Edits to a nanobody modelled against a HicB family antitoxin

The target was a type II toxin-antitoxin system HicB family antitoxin from a candidate division KSB1 bacterium: MKLLTKEKDTAIFVPEKKMDVVVFRDDDQYTAYCPDLDLATAQDSPEAAIEDIILAIREYVEDYMKNFETYSKSPNRKQHLPLIQHIVSLKDDWELREIIEVRYGDIYIRSV

The starting nanobody (VHH), numbered sequentially along its chain, was: QVQLQESGGGLVQTGGSLRLSCKASGRTFSSRAMAWSRQAPGKQREFVASITPDGSYAYYSGSVKGRFTVSRDNAKETVYLQMNDLKPEDSAVYYCAANRGRAMPRSVDNYDYWGRGTQVTVSS

The site spanned target strands and helices. Nanobody CDR2 lay against target Q29, T31 and A42. CDR3 paired its backbone with the target strand at D38–A40 and reached acidic, helical D52 and E59, aromatic Y71, and the loop bearing N76 and R77. All structures and binding outcomes here were computed, not measured. Each design was made from, and compared with, the working design, meaning the best so far.

Design 1. Y57M, P105A and N110Q were disfavored by the calculation. Binder Y57 had rested against target Q29, A42 and Q43, while N110 had hydrogen-bonded to target D38 and R77, which P105 only grazed. No reliable pose emerged, and no single edit could be blamed.

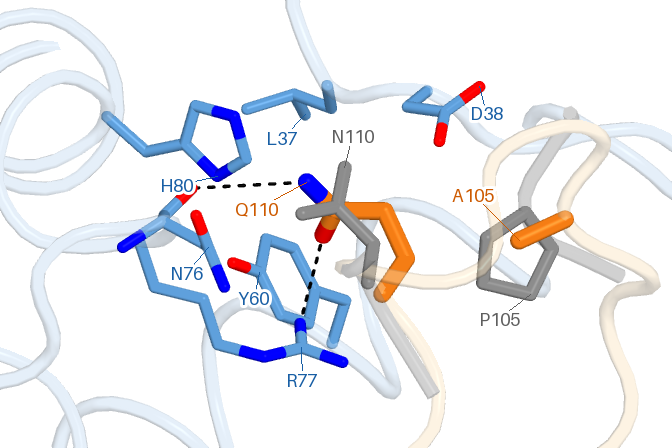
N110Q and P105A near target D38 and R77, with old side chains gray, new ones orange and target residues blue. Throughout, dashed lines are the polar contacts of just the one model drawn; the description keeps to bonds found in a majority of the models.

Design 2. P105G alone weakened predicted binding. The CDR3 proline had hardly touched target D38 and R77, and the variant could not be placed with confidence. Glycine may have left the loop too flexible.

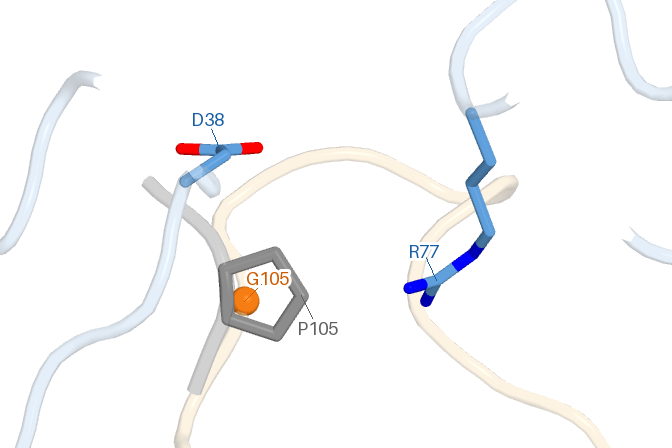
P105G beside target D38 and R77.

Design 3. With G101L, predicted binding was far stronger. The CDR3 glycine had only brushed target E59, whereas leucine settled against target Y60 and D63, probably filling vacant space along that helix. Elsewhere, binder D109 and N110 gained contacts with target N76 and R77, while binder Y59 lost those with target T31 and T41. G101L was carried forward.

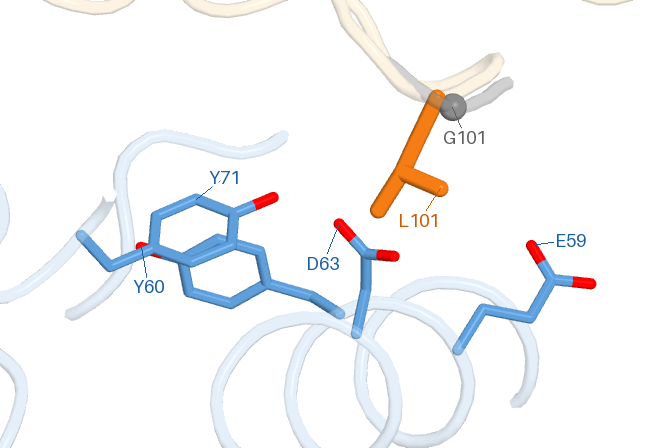
G101L with target E59, Y60, D63 and Y71.

Design 4. R106F and D109G were favored by the calculation. Phenylalanine kept arginine's contact with target Y33 and backbone hydrogen bond to D38, and added target A40, I107 and I109, a nonpolar patch suited to an aromatic ring. Glycine gave up a hydrogen bond to target N76. The edits were not separated, and both joined the working design.

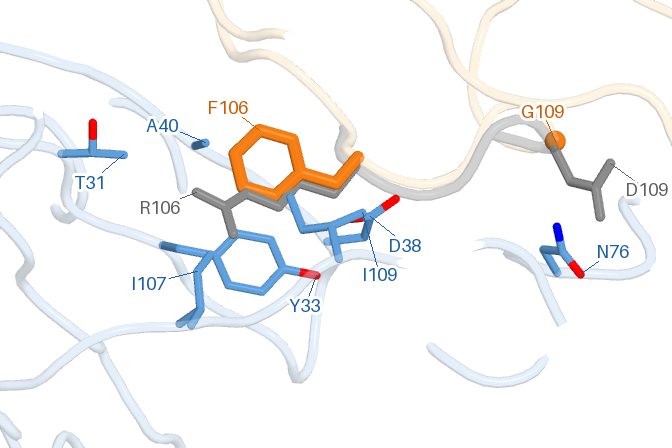
R106F and D109G with target Y33, A40, N76, I107 and I109.

Design 5. L101N, S107T and G109R made the nanobody much less likely to bind, by the model. Yet each added hydrogen bonding: asparagine to target D63 and Y71, threonine to target D38, and the arginine backbone to target N76. Exposed polar groups compete with water, so these bonds may not have repaid the loss of leucine's packing.

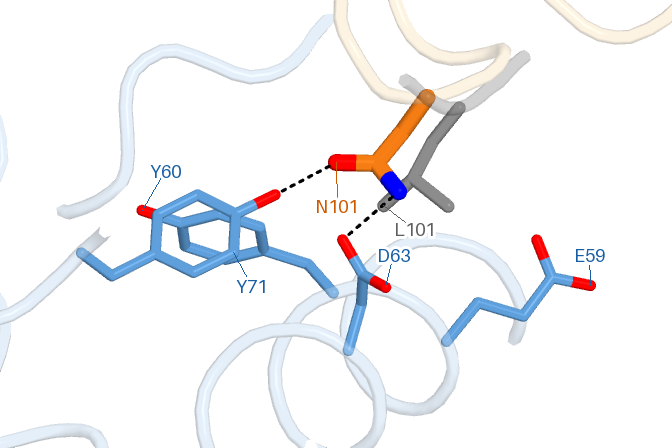
L101N with target Y60, D63 and Y71.

Design 6. F106N with N110T was predicted to be very harmful. The pair removed the ring lying on target Y33, A40, I107 and I109, along with the amide bonded to target D38. Either loss could have mattered, and no dependable complex was obtained.

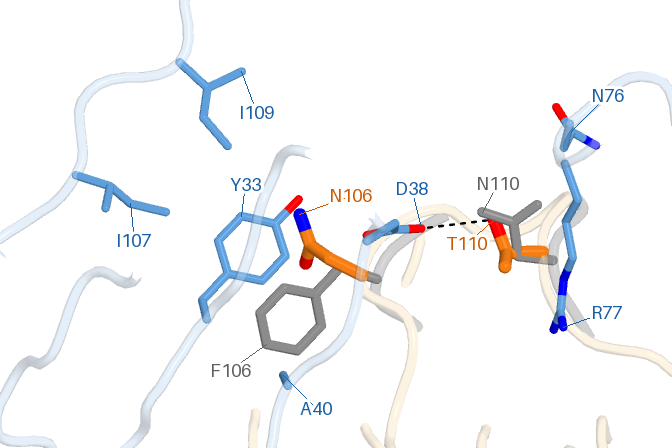
F106N and N110T near target Y33, D38, R77 and I109.

Design 7. Y57Q left predicted binding about the same. The CDR2 tyrosine had contacted target Q29, A42, Q43 and D44. Glutamine retained target A42 and hydrogen-bonded to target D26, which lost its salt bridge with binder K65. With new contacts at target I109 and S111, gains and losses apparently balanced. The edit was not kept.

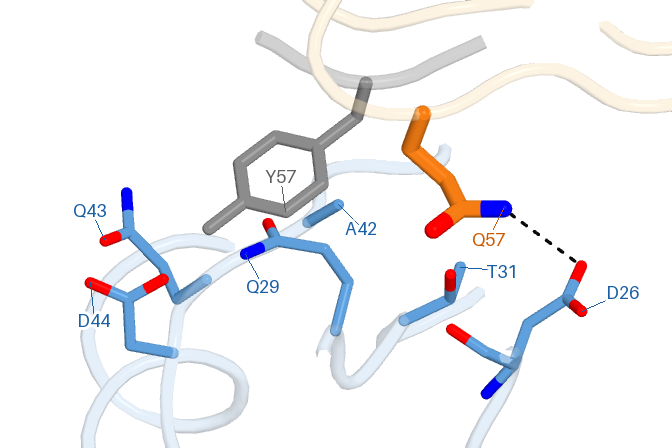
Y57Q among target D26, Q29, A42 and D44.

Design 8. The calculation strongly disfavored L101W. Leucine had fitted against target Y60 and D63, but the tryptophan variant had no trustworthy pose. Its rigid double ring was plausibly too large for that space.

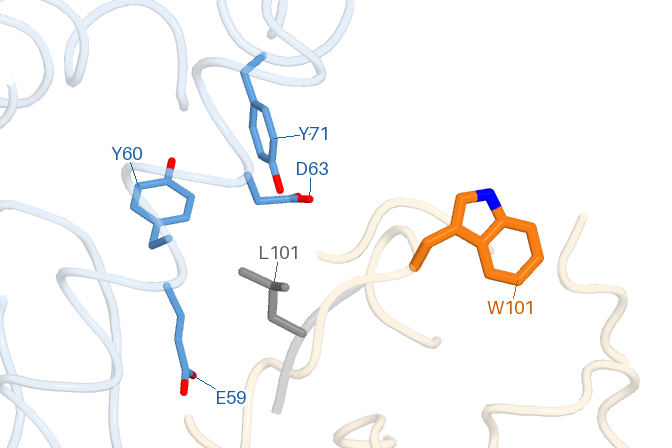
L101W laid onto the earlier design's pose, near target Y60, D63 and Y71.

Design 9. R100Y and R102Y gave far weaker predicted binding. Binder R100 had formed a salt bridge with target D63, and binder R102 with target D52 and E59. The new pose was uncertain, but neutral tyrosines could not supply that charge pairing, a likely reason for the decline.

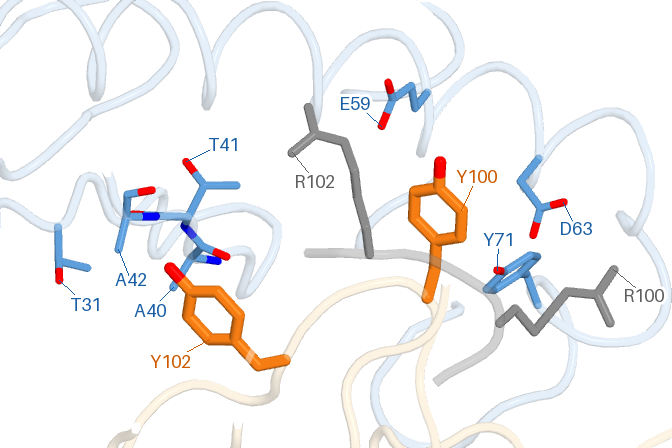
R100Y and R102Y laid onto the earlier design's pose, near target E59, D63 and Y71.

Design 10. P53D with F106L was predicted to be harmless, though no improvement. Binder position 53 made no lasting contact before or after. Leucine held target Y33 and A40 but lost I107 and I109, while binder R100 gained a hydrogen bond to target Y71. A smaller nonpolar side chain thus seemed adequate at 106. The working design stayed unchanged.

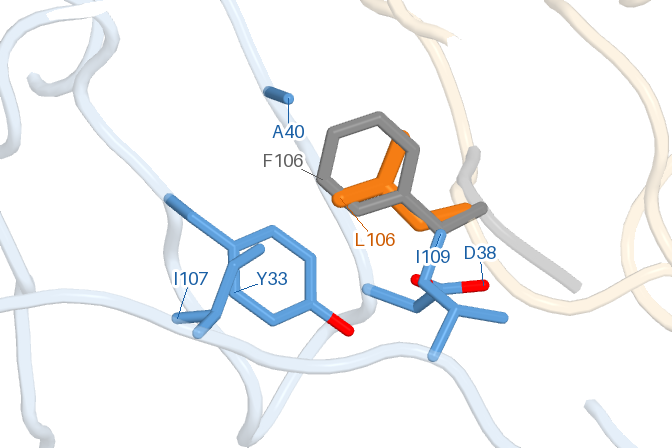
F106L with target Y33, A40, I107 and I109.

Design 11. N99D, S107D and N110F were heavily disfavored. The original residues had formed a hydrogen-bond network with target D38 and R77, and the variant was not placed reliably. Added negative charge near target D38, or loss of the amide at binder 110, may have contributed.

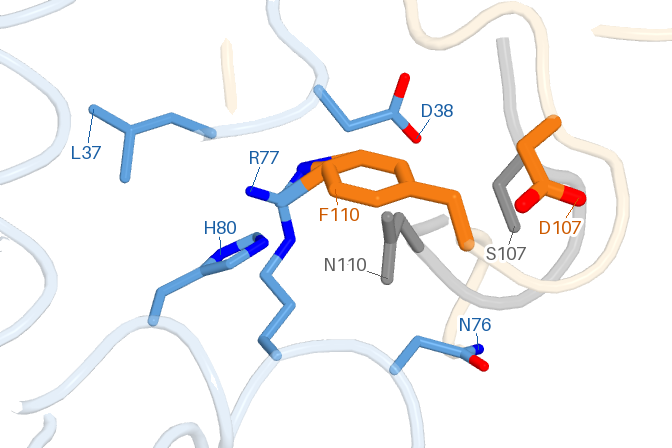
N110F and S107D near target D38, N76 and R77.

Design 12. After Y59L, M104S and F106L, predicted binding was much weaker. Binder Y59 had leaned on target F24, and binder M104 and F106 on target A40; the new contacts could not be established. Since F106L had been tolerated in design 10, suspicion fell on the other edits or on cumulative loss of packing.

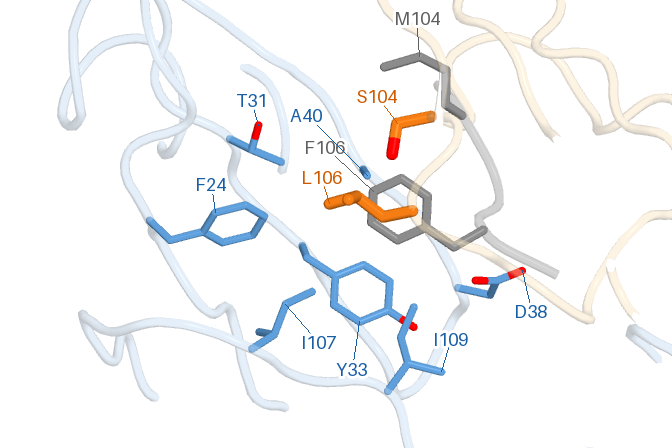
F106L and M104S near target F24, Y33 and A40.

Design 13. Y57H, R102K and N110R were predicted to be very harmful, and yielded no convincing pose. Lysine kept the charge facing target D52 and E59 but lacked arginine's forked head, the new arginine risked repelling target R77, and histidine offered less surface to target Q29 and A42. These possible causes could not be distinguished.

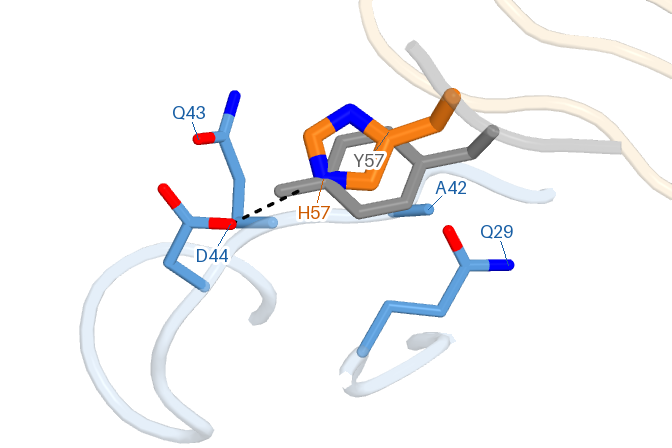
Y57H near target Q29, A42, Q43 and D44.

Design 14. P105G and F106R made binding far less likely, by the model. Glycine lost proline's faint contact with target R77, and arginine kept target Y33 and I109 but not A40 or I107. The result agreed with designs 2 and 4, suggesting a looser loop and a poorer nonpolar match.

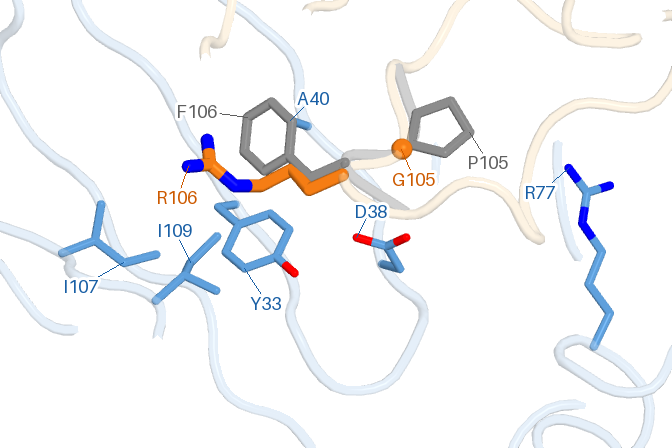
F106R and P105G with target Y33, D38, A40 and I109.

Design 15. A103L with M104F was strongly disfavored by the calculation. Both positions kept their contacts with target L39 and A40, including the backbone pairing, and the larger side chains also reached target A56 and T41. The contacts did not explain the decline.

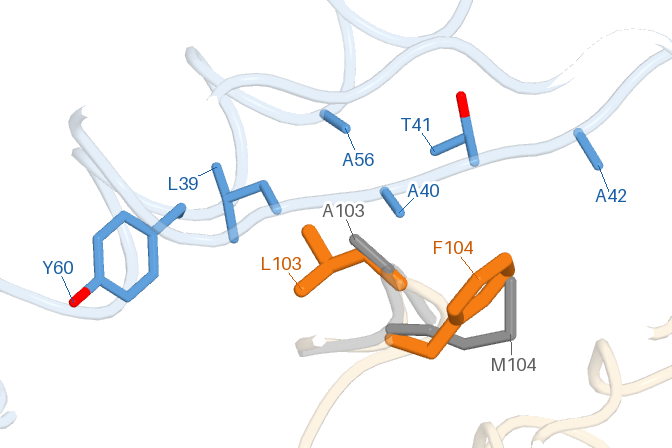
M104F and A103L with target L39, A40, T41 and A56.

Design 16. Y57T, R100H and M104F greatly weakened predicted binding. Threonine retained only target Q29. Histidine replaced the salt bridge to target D63 with a hydrogen bond and lost target N67 and Y71, while phenylalanine again reached target T41. Binder K65 and N99 also lost bonds to target D26 and R77, so several losses may have added up.

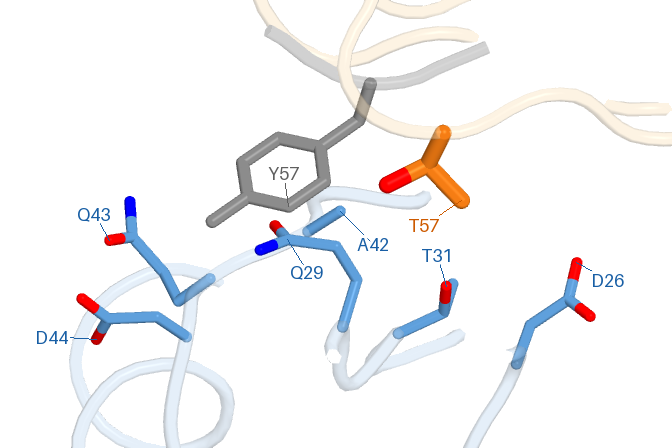
Y57T near target D26, Q29 and A42.

Design 17. L101R and F106R were predicted to be highly harmful. Binder R101 formed salt bridges with target E59, E62 and D63 but left target Y60, and binder R100 lost its own bridge to D63. Binder R106 lost target A40, I107 and I109. Extra charge pairing apparently could not replace nonpolar contact.

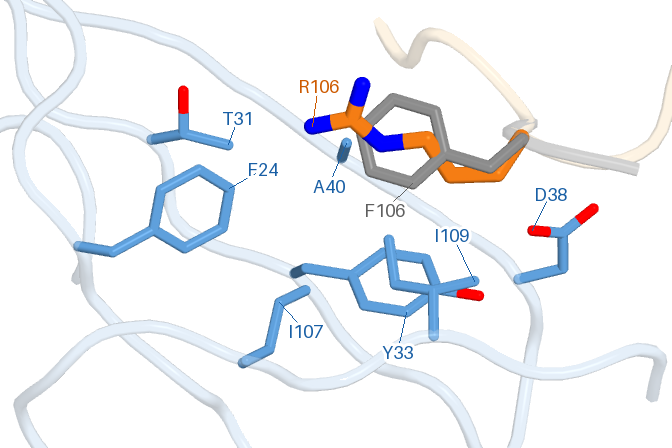
F106R with target Y33, A40, I107 and I109.

Design 18. T28G, P105R and N110Q strengthened predicted binding. Unlike proline, arginine hydrogen-bonded to the backbone of target L37 and D38, despite lying near positively charged target R77. Glutamine traded asparagine's bond to target D38 for bonds to target R77 and the N76 backbone. Binder position 28, in CDR1, made no steady contact, and binder N99 lost its bond to target R77. The longer side chains may have reached these loops better, but no edit was isolated, and N110Q had also appeared in disfavored design 1. All three were kept.

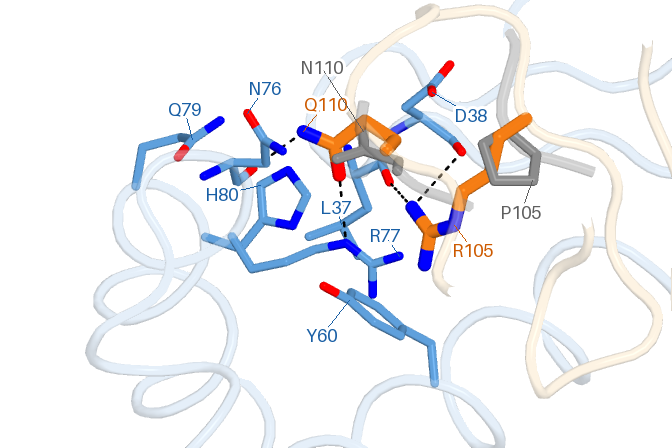
N110Q and P105R with target L37, D38, N76 and R77.

Design 18 was the best overall, with far stronger predicted binding than the start and a confidently modelled interface. It carried T28G, G101L, P105R, R106F, D109G and N110Q: QVQLQESGGGLVQTGGSLRLSCKASGRGFSSRAMAWSRQAPGKQREFVASITPDGSYAYYSGSVKGRFTVSRDNAKETVYLQMNDLKPEDSAVYYCAANRLRAMRFSVGQYDYWGRGTQVTVSS

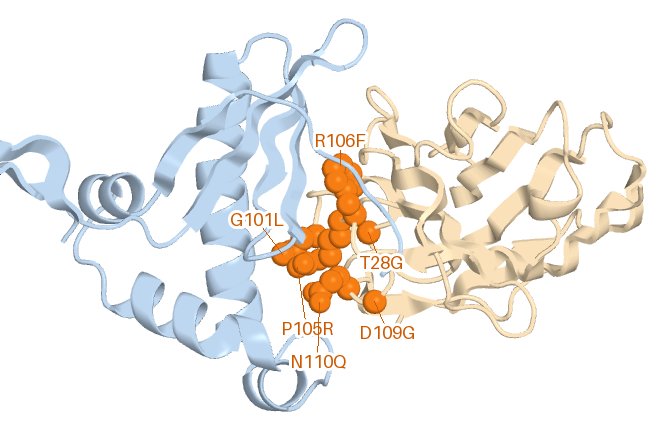
The final complex, with the target pale blue, the binder pale orange and side chains that differ from the start as orange spheres.

For this target, the predictions favored an interface carried by CDR3, with backbone bonds to target D38 and A40 flanked by nonpolar side chains. The clearest preference was leucine at binder 101, against target Y60. Binder 106 suited phenylalanine or leucine, against target Y33 and A40. Favored designs kept binder R100 and R102 opposite the acidic helix, A103 and M104 along the strand, and D112 paired with target R77. The best also placed long hydrogen-bonding side chains at binder 105 and 110. In CDR2, Y59 covered target F24, and position 57 accepted tyrosine or glutamine.

The predictions argued against tryptophan at binder 101 and glycine at 105. Less directly, through combined edits, they disfavored polar or charged residues at 101 and 106, replacing R100 or R102, and enlarging 103 and 104. Additional hydrogen bonds or salt bridges did not improve predicted binding when they came at the cost of nonpolar packing at 101 or 106.